The binder covers a patch of the acyl carrier protein AcpXL from Rhodobacterales where helices and neighbouring loops present a mixture of hydrophobic and acidic side chains. The binder is an antibody Fv, made of a heavy and a light variable domain.

Target sequence: MSDSVKDSIEDRVVAILAEQALLDPSEIRRDASPADLGVDSLGLVEVVFALEEAFDIQIPFNANDPAQKDAARPDFDISTVDSLVQAVKALVAAREQL

Starting design: VH: EVQLVESGGGLVKPGGSLKLSCTASGFTFSEYFMSWVRQTPEKRLEWVAFIDPNNRIKYYPDTVKGRFTISRDNAENTLYLQMSSLKSEDTAIYYCARLPRPGLDYWGLGTTLTVSS VL: DIQMTQSPSSLSASLGGRVTITCKASQDIKNFLAWYQHKPGKGPRLLIHYASTLQPGIPSRFSGSGSGRDYSFSISNLEPEDVATYYCLQNLQLLSFGAGTKLELK

The prefixes H: and L: mark the binder's heavy and light chains, and residues without a prefix belong to the target. Numbering runs sequentially along each chain and follows no antibody scheme. Each trial modifies the parent sequence, meaning the best design so far. All structures and outcomes here are computed, and none is a laboratory measurement.

## Trial 1: H:R56N and L:Y50L

Does a variant with H:R56N and L:Y50L retain, exceed or fall short of the binding of the parent sequence?

Prediction: It falls short. In the parent, H:Arg56 in CDR-H2 lies against Phe49, while L:Tyr50 in CDR-L2 has no stable contact with the target. The shorter asparagine may fail to reach the Phe49 ring, but the variant cannot be placed reliably, and neither substitution can be blamed alone. Both are dropped.

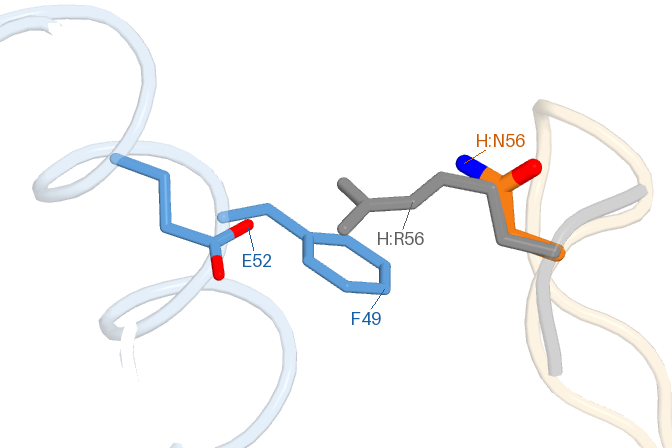
H:R56N near Phe49 and Glu52, overlaid on the parent's pose, with the old side chain gray, the new one orange and target residues blue. The close-ups each come from a single predicted structure, whose polar contacts are dashed; the text counts only contacts that most of the models share.

## Trial 2: H:R56N and L:F32Y

Do H:R56N and L:F32Y together weaken or strengthen the binder's grip?

Prediction: They weaken it greatly. L:Phe32 in CDR-L1 rests on the target loop at Gly38, Val39 and Asp40, and tyrosine adds a hydroxyl to that ring. No dependable binding arrangement emerges, so the parent stays. Two setbacks now share H:R56N, which suggests that the arginine matters without isolating its effect.

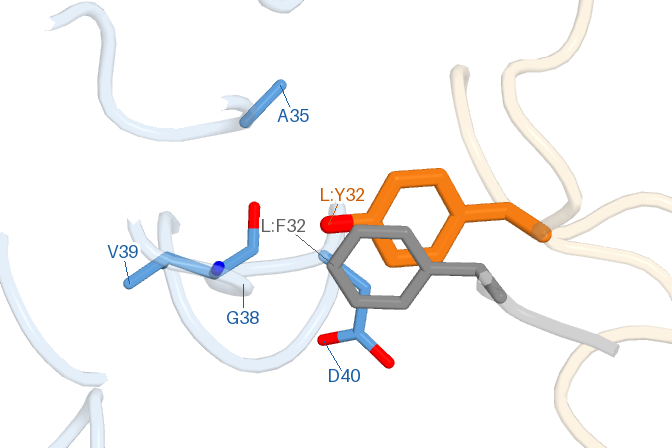
L:F32Y beside Ala35, Gly38, Val39 and Asp40.

## Trial 3: L:Y50T

Is the L:Y50T variant likely to gain or lose affinity?

Prediction: Likely neither; affinity probably holds. Neither tyrosine nor the smaller threonine makes steady contact with the target, so the ring appears dispensable here. The parent keeps its tyrosine.

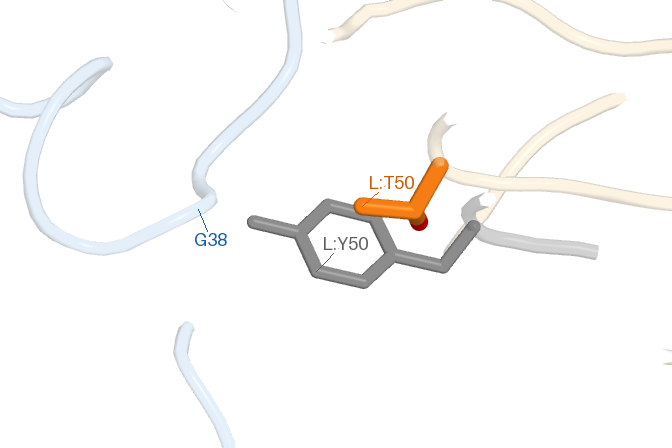
L:Y50T with the target's Gly38.

## Trial 4: H:Y59D and H:L99R

How does binding with H:Y59D and H:L99R compare with that of the parent sequence?

Prediction: It falls far short. H:Tyr59 in CDR-H2 touches Leu42, Ala63 and Asn64 and hydrogen-bonds to the Ala63 backbone, while H:Leu99 in CDR-H3 also meets Leu42. Putting two charges beside this hydrophobic residue is probably costly, although the variant's own contacts are uncertain. Neither substitution is kept.

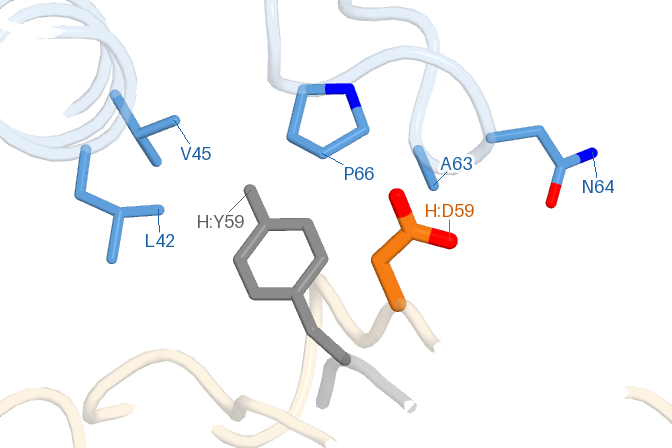
H:Y59D among Leu42, Val45, Ala63, Asn64 and Pro66.

## Trial 5: H:R101Y

Does H:R101Y loosen or tighten the hold on the target?

Prediction: It loosens it. H:Arg101 in CDR-H3 lies against Gln20 and Asp40 and forms a salt bridge with Glu46. The tyrosine variant has no clear placement, perhaps because a large, rigid ring fits poorly among these acidic residues. Arginine stays.

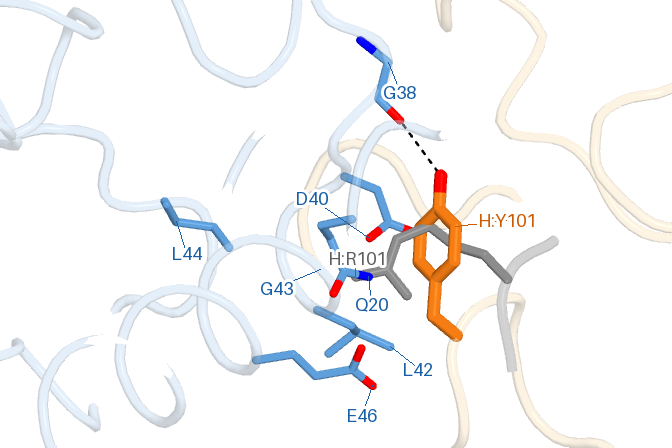
H:R101Y with nearby Gln20, Asp40, Leu42 and Glu46.

## Trial 6: H:N54K and L:Q93D

Is affinity likely to rise or fall with H:N54K and L:Q93D?

Prediction: Likely to rise by a large margin. H:Asn54 in CDR-H2 has no steady contact, whereas lysine reaches Phe49, where its long, positively charged side chain may suit the aromatic ring. In CDR-L3, L:Gln93 grazes Ser41 and Ala67, and aspartate grazes only Ser41.

The binder also shifts. H:Ile57 gains Val45 and Phe61 while leaving Ala63, H:Tyr59 trades Leu42 for Phe61, and H:Phe33 loses Glu46. The new hydrophobic packing may explain the gain, but the credit cannot be divided between the substitutions. Both enter the parent sequence.

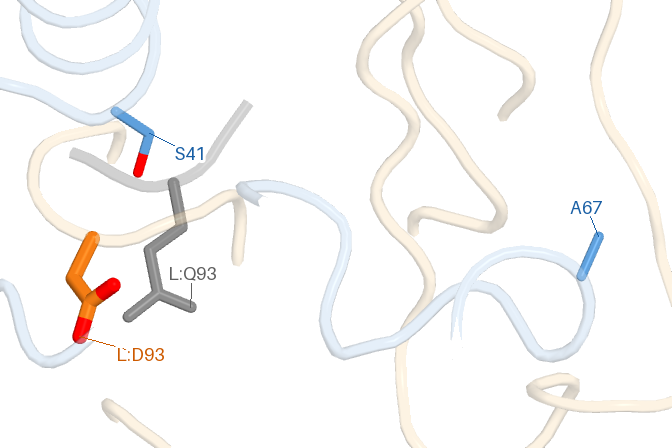
L:Q93D near Ser41 and Ala67.

## Trial 7: H:F33Y

Does the H:F33Y variant match, exceed or fall short of the parent's binding?

Prediction: It falls far short. H:Phe33 in CDR-H1 sits on Leu42 and Val45, and with tyrosine the binder has no well-defined position. The only addition is a hydroxyl, which may crowd this nonpolar contact or be buried without a hydrogen-bond partner. Phenylalanine stays.

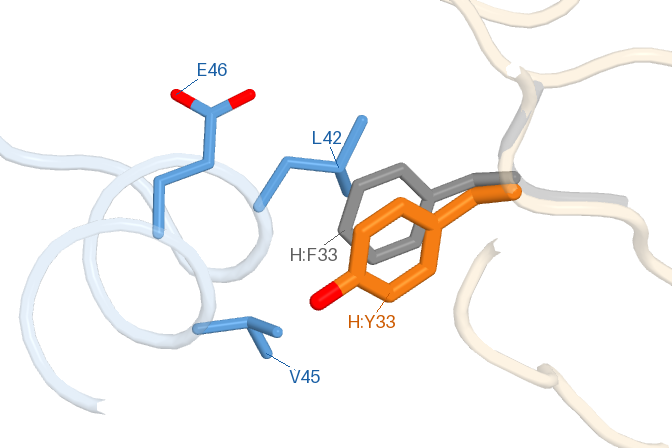
H:F33Y overlaid on the parent's pose, beside Leu42, Val45 and Glu46.

## Trial 8: H:Y59F

Would H:Y59F weaken or strengthen the grip?

Prediction: It strengthens it. H:Tyr59 now rests against Phe61, and phenylalanine keeps that contact while adding Val45. Without the hydroxyl, the ring probably settles more easily on this hydrophobic surface. The substitution is carried forward.

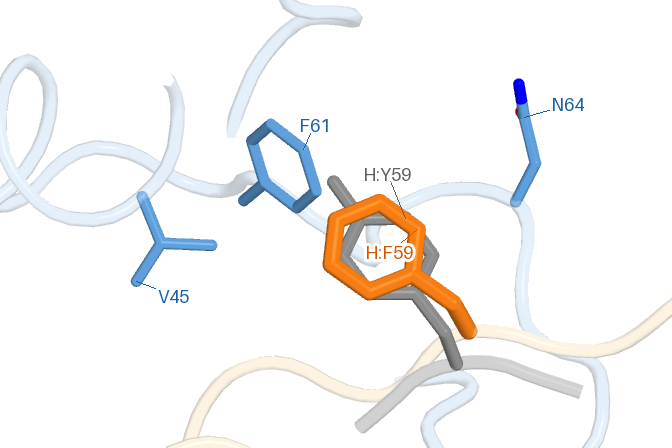
H:Y59F with Val45, Phe61 and Asn64.

## Trial 9: H:F33H, H:R56V, H:F59L and L:D93E

Is a variant combining H:F33H, H:R56V, H:F59L and L:D93E likely to gain or lose affinity?

Prediction: Likely to lose a great deal. In the parent, H:Phe33 and H:Phe59 together cover Leu42, Val45 and Phe61. H:Arg56 lies on Phe49, forms a salt bridge with Glu52 and hydrogen-bonds to the Ile59 backbone, while L:Asp93 only brushes Ser41.

The variant cannot be positioned with confidence. Histidine is more polar than phenylalanine, leucine is smaller, and valine cannot form a salt bridge, so several losses may add up. The parent is unchanged.

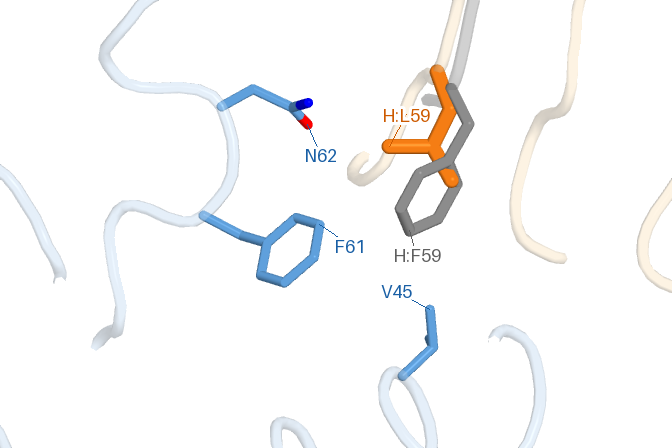
H:F59L overlaid on the parent's pose, near Val45, Phe61 and Asn62.

## Trial 10: H:K54R, H:P100T, H:R101H and L:F32Y

With H:K54R, H:P100T, H:R101H and L:F32Y, does binding equal, exceed or fall short of the parent's?

Prediction: It exceeds it. H:Arg54 meets Phe49 as lysine does, and H:Thr100 in CDR-H3, like proline, only skims Leu42. H:His101 gives up the arginine's salt bridges to Asp40 and Glu46, but stays against Asp40 and Leu42 and hydrogen-bonds to Asp40. L:Tyr32 keeps the ring contact with Asp40 and adds a hydrogen bond to the Gly38 backbone.

The new hydrogen bonds may make up for the lost salt bridges, though no substitution is tested alone. L:F32Y is evidently acceptable in this setting, which adds to the suspicion on H:R56N in trial 2. All four join the parent sequence.

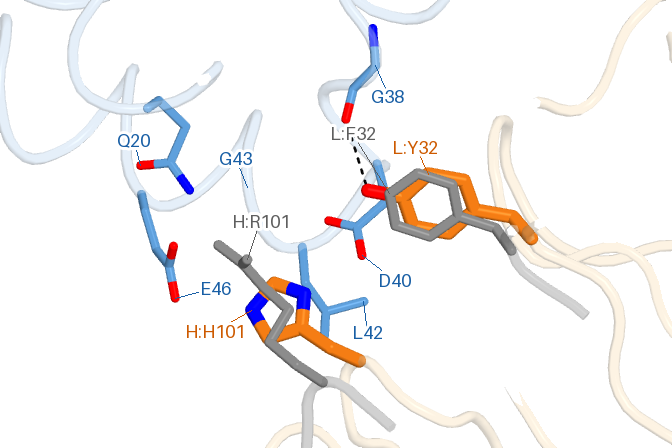
H:R101H and L:F32Y around Gly38, Asp40, Leu42 and Glu46.

## Trial 11: H:R54W

Does H:R54W weaken or strengthen the binder's hold?

Prediction: Neither, the hold is essentially unchanged. Tryptophan lies against Phe49 just as arginine does, which suggests that reaching the ring matters more here than carrying a positive charge. The parent keeps arginine.

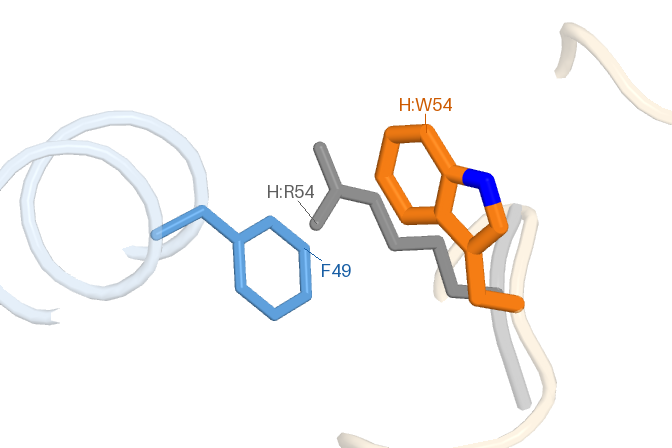
H:R54W beside Phe49.

## Trial 12: H:K58L, H:H101W, L:L92N and L:D93N

Are H:K58L, H:H101W, L:L92N and L:D93N likely to raise or lower affinity?

Prediction: Likely to lower it sharply. H:Lys58 only grazes Asn62, as L:Asp93 does Ala35 and Ser41. More is at stake at H:His101, with its hydrogen bond to Asp40, and at L:Leu92 in CDR-L3, which covers Ala35, Gly38 and Asp40 and bonds to Ser41 backbone to backbone.

Tryptophan may be too bulky and asparagine too polar to replace them, but there is no trustworthy structure of the complex to confirm this. None of the four is kept.

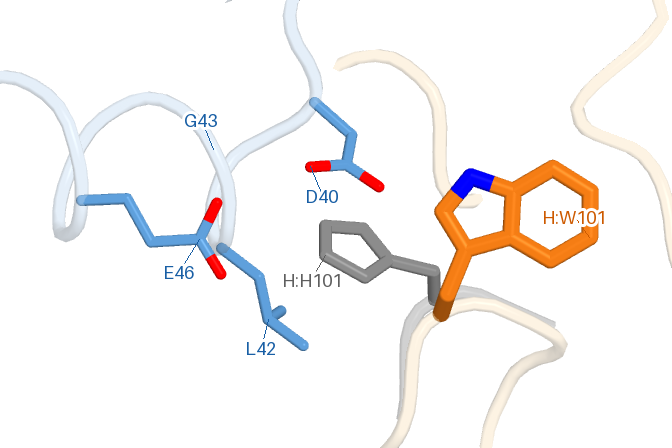
H:H101W overlaid on the parent's pose, among Asp40, Leu42, Gly43 and Glu46.

## Trial 13: H:I57L, H:F59N, L:L92K and L:D93G

Does a variant with H:I57L, H:F59N, L:L92K and L:D93G retain, exceed or fall short of the parent's binding?

Prediction: It falls far short. H:Ile57 in CDR-H2 nestles among Val45, Val48, Phe49 and Phe61, with H:Phe59 sharing Val45 and Phe61. Leucine changes the branching at one position and asparagine removes the ring at the other. In the light chain, lysine puts a charge where L:Leu92 packs, and glycine may loosen the loop. Any of these could contribute, and the variant's placement is unresolved. The parent stays.

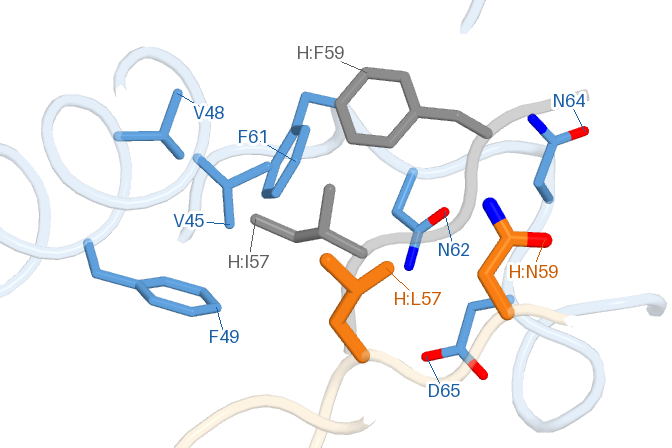
H:I57L and H:F59N with Val45, Val48, Phe49 and Phe61.

## Trial 14: H:D52L

Is the grip weaker or stronger with H:D52L?

Prediction: Much weaker. H:Asp52 in CDR-H2 touches Phe49, and although leucine normally suits an aromatic neighbour, the variant finds no convincing fit. The contacts do not explain this. Aspartate may help shape its own loop, and it is retained.

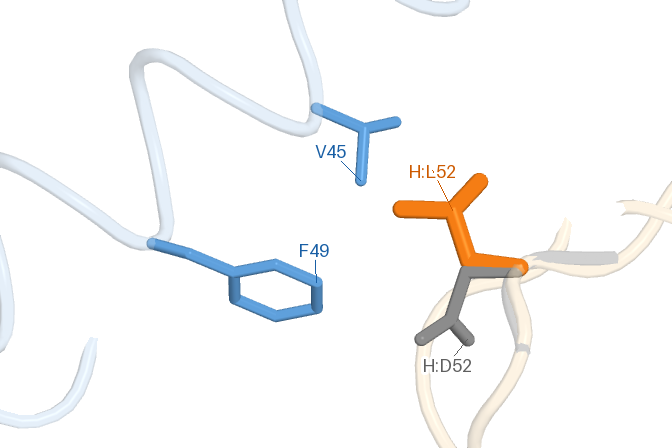
H:D52L overlaid on the parent's pose, near Val45 and Phe49.

## Trial 15: H:F59L, H:T100I, L:N91I and L:L92I

Is the binder likely to gain or lose affinity with H:F59L, H:T100I, L:N91I and L:L92I?

Prediction: Likely to lose it by a wide margin. H:Leu59 keeps Phe61 but loses Val45, and H:Ile100 skims Leu42 as threonine does. L:Ile92 still covers Ala35, Gly38 and Asp40, but the backbone bond with Ser41 passes to L:Ile91, where the parent's asparagine only brushes Asp40. L:Lys30 also loses contact with Gly38. Thinner hydrophobic packing and a rearranged CDR-L3 may both play a part, and the variant is set aside.

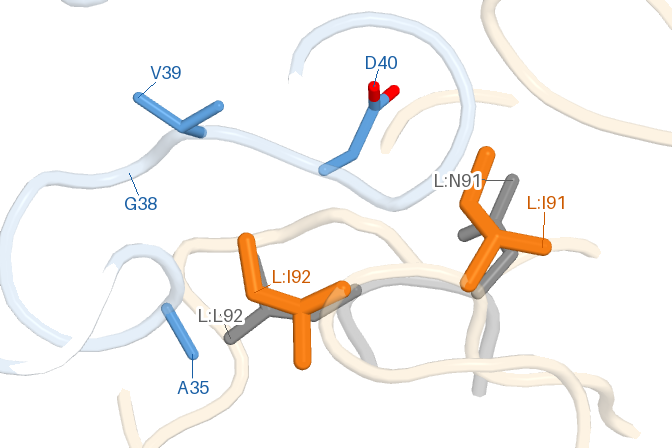
L:L92I and L:N91I beside Ala35, Gly38, Val39 and Asp40.

## Trial 16: H:R54I, H:F59N, L:N91H and L:L92V

Do H:R54I, H:F59N, L:N91H and L:L92V weaken or strengthen the grip?

Prediction: They weaken it greatly. H:Ile54 still meets Phe49, but H:Asn59 hardly reaches Val45 and Phe61. L:Val92 keeps Ala35 and the backbone bond with Ser41 while losing Gly38 and Asp40. L:His91 gains hydrogen bonds from its backbone to Ser41, which apparently cannot offset the lost packing. The parent stays.

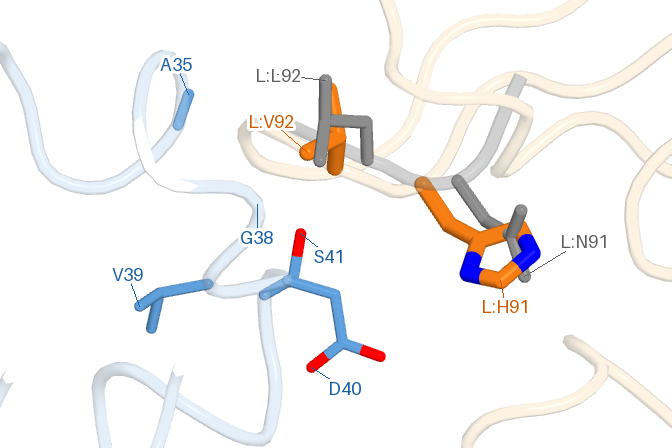
L:L92V and L:N91H with Ala35, Gly38, Val39, Asp40 and Ser41.

## The resulting design

The best design comes from trial 10 and is predicted to bind far better than the start, with a confidently modelled interface. Relative to the start, it carries H:N54R, H:Y59F, H:P100T, H:R101H, L:F32Y and L:Q93D.

Final design: VH: EVQLVESGGGLVKPGGSLKLSCTASGFTFSEYFMSWVRQTPEKRLEWVAFIDPRNRIKFYPDTVKGRFTISRDNAENTLYLQMSSLKSEDTAIYYCARLTHPGLDYWGLGTTLTVSS VL: DIQMTQSPSSLSASLGGRVTITCKASQDIKNYLAWYQHKPGKGPRLLIHYASTLQPGIPSRFSGSGSGRDYSFSISNLEPEDVATYYCLQNLDLLSFGAGTKLELK

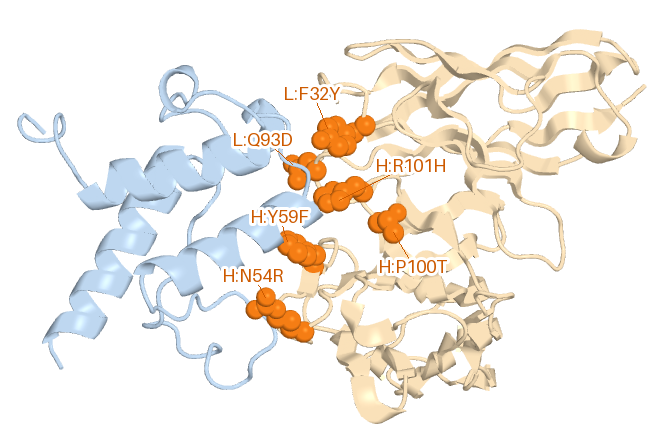
The whole final complex, with the target pale blue, the binder pale orange and side chains that differ from the start as orange spheres.

## What does this target want from a binder?

The predictions favor close nonpolar cover of Leu42, Val45, Val48, Phe49 and Phe61, supplied by H:Phe33, H:Ile57, H:Phe59 and H:Leu99. At both phenylalanine positions, a single substitution shows a preference for the plain ring over tyrosine. Around Phe49, they favor keeping H:Asp52 and a side chain long enough to reach the ring, such as H:Arg54 or tryptophan in its place. H:Arg56, which pairs with Glu52, also seems worth keeping, though it is never changed alone.

At the loop around Asp40, the favored design combines packing with hydrogen bonds, from H:His101 to Asp40, from L:Tyr32 to the Gly38 backbone, and from the backbones of L:Leu92 and L:Leu94 to Ser41. A salt bridge to Glu46 appears optional.

The predictions argue against a hydroxyl on H:Phe33, leucine in place of H:Asp52, and larger rings in place of H:His101. Shrinking H:Phe59 or replacing L:Leu92 also looks unfavorable, although that evidence comes only from combined substitutions.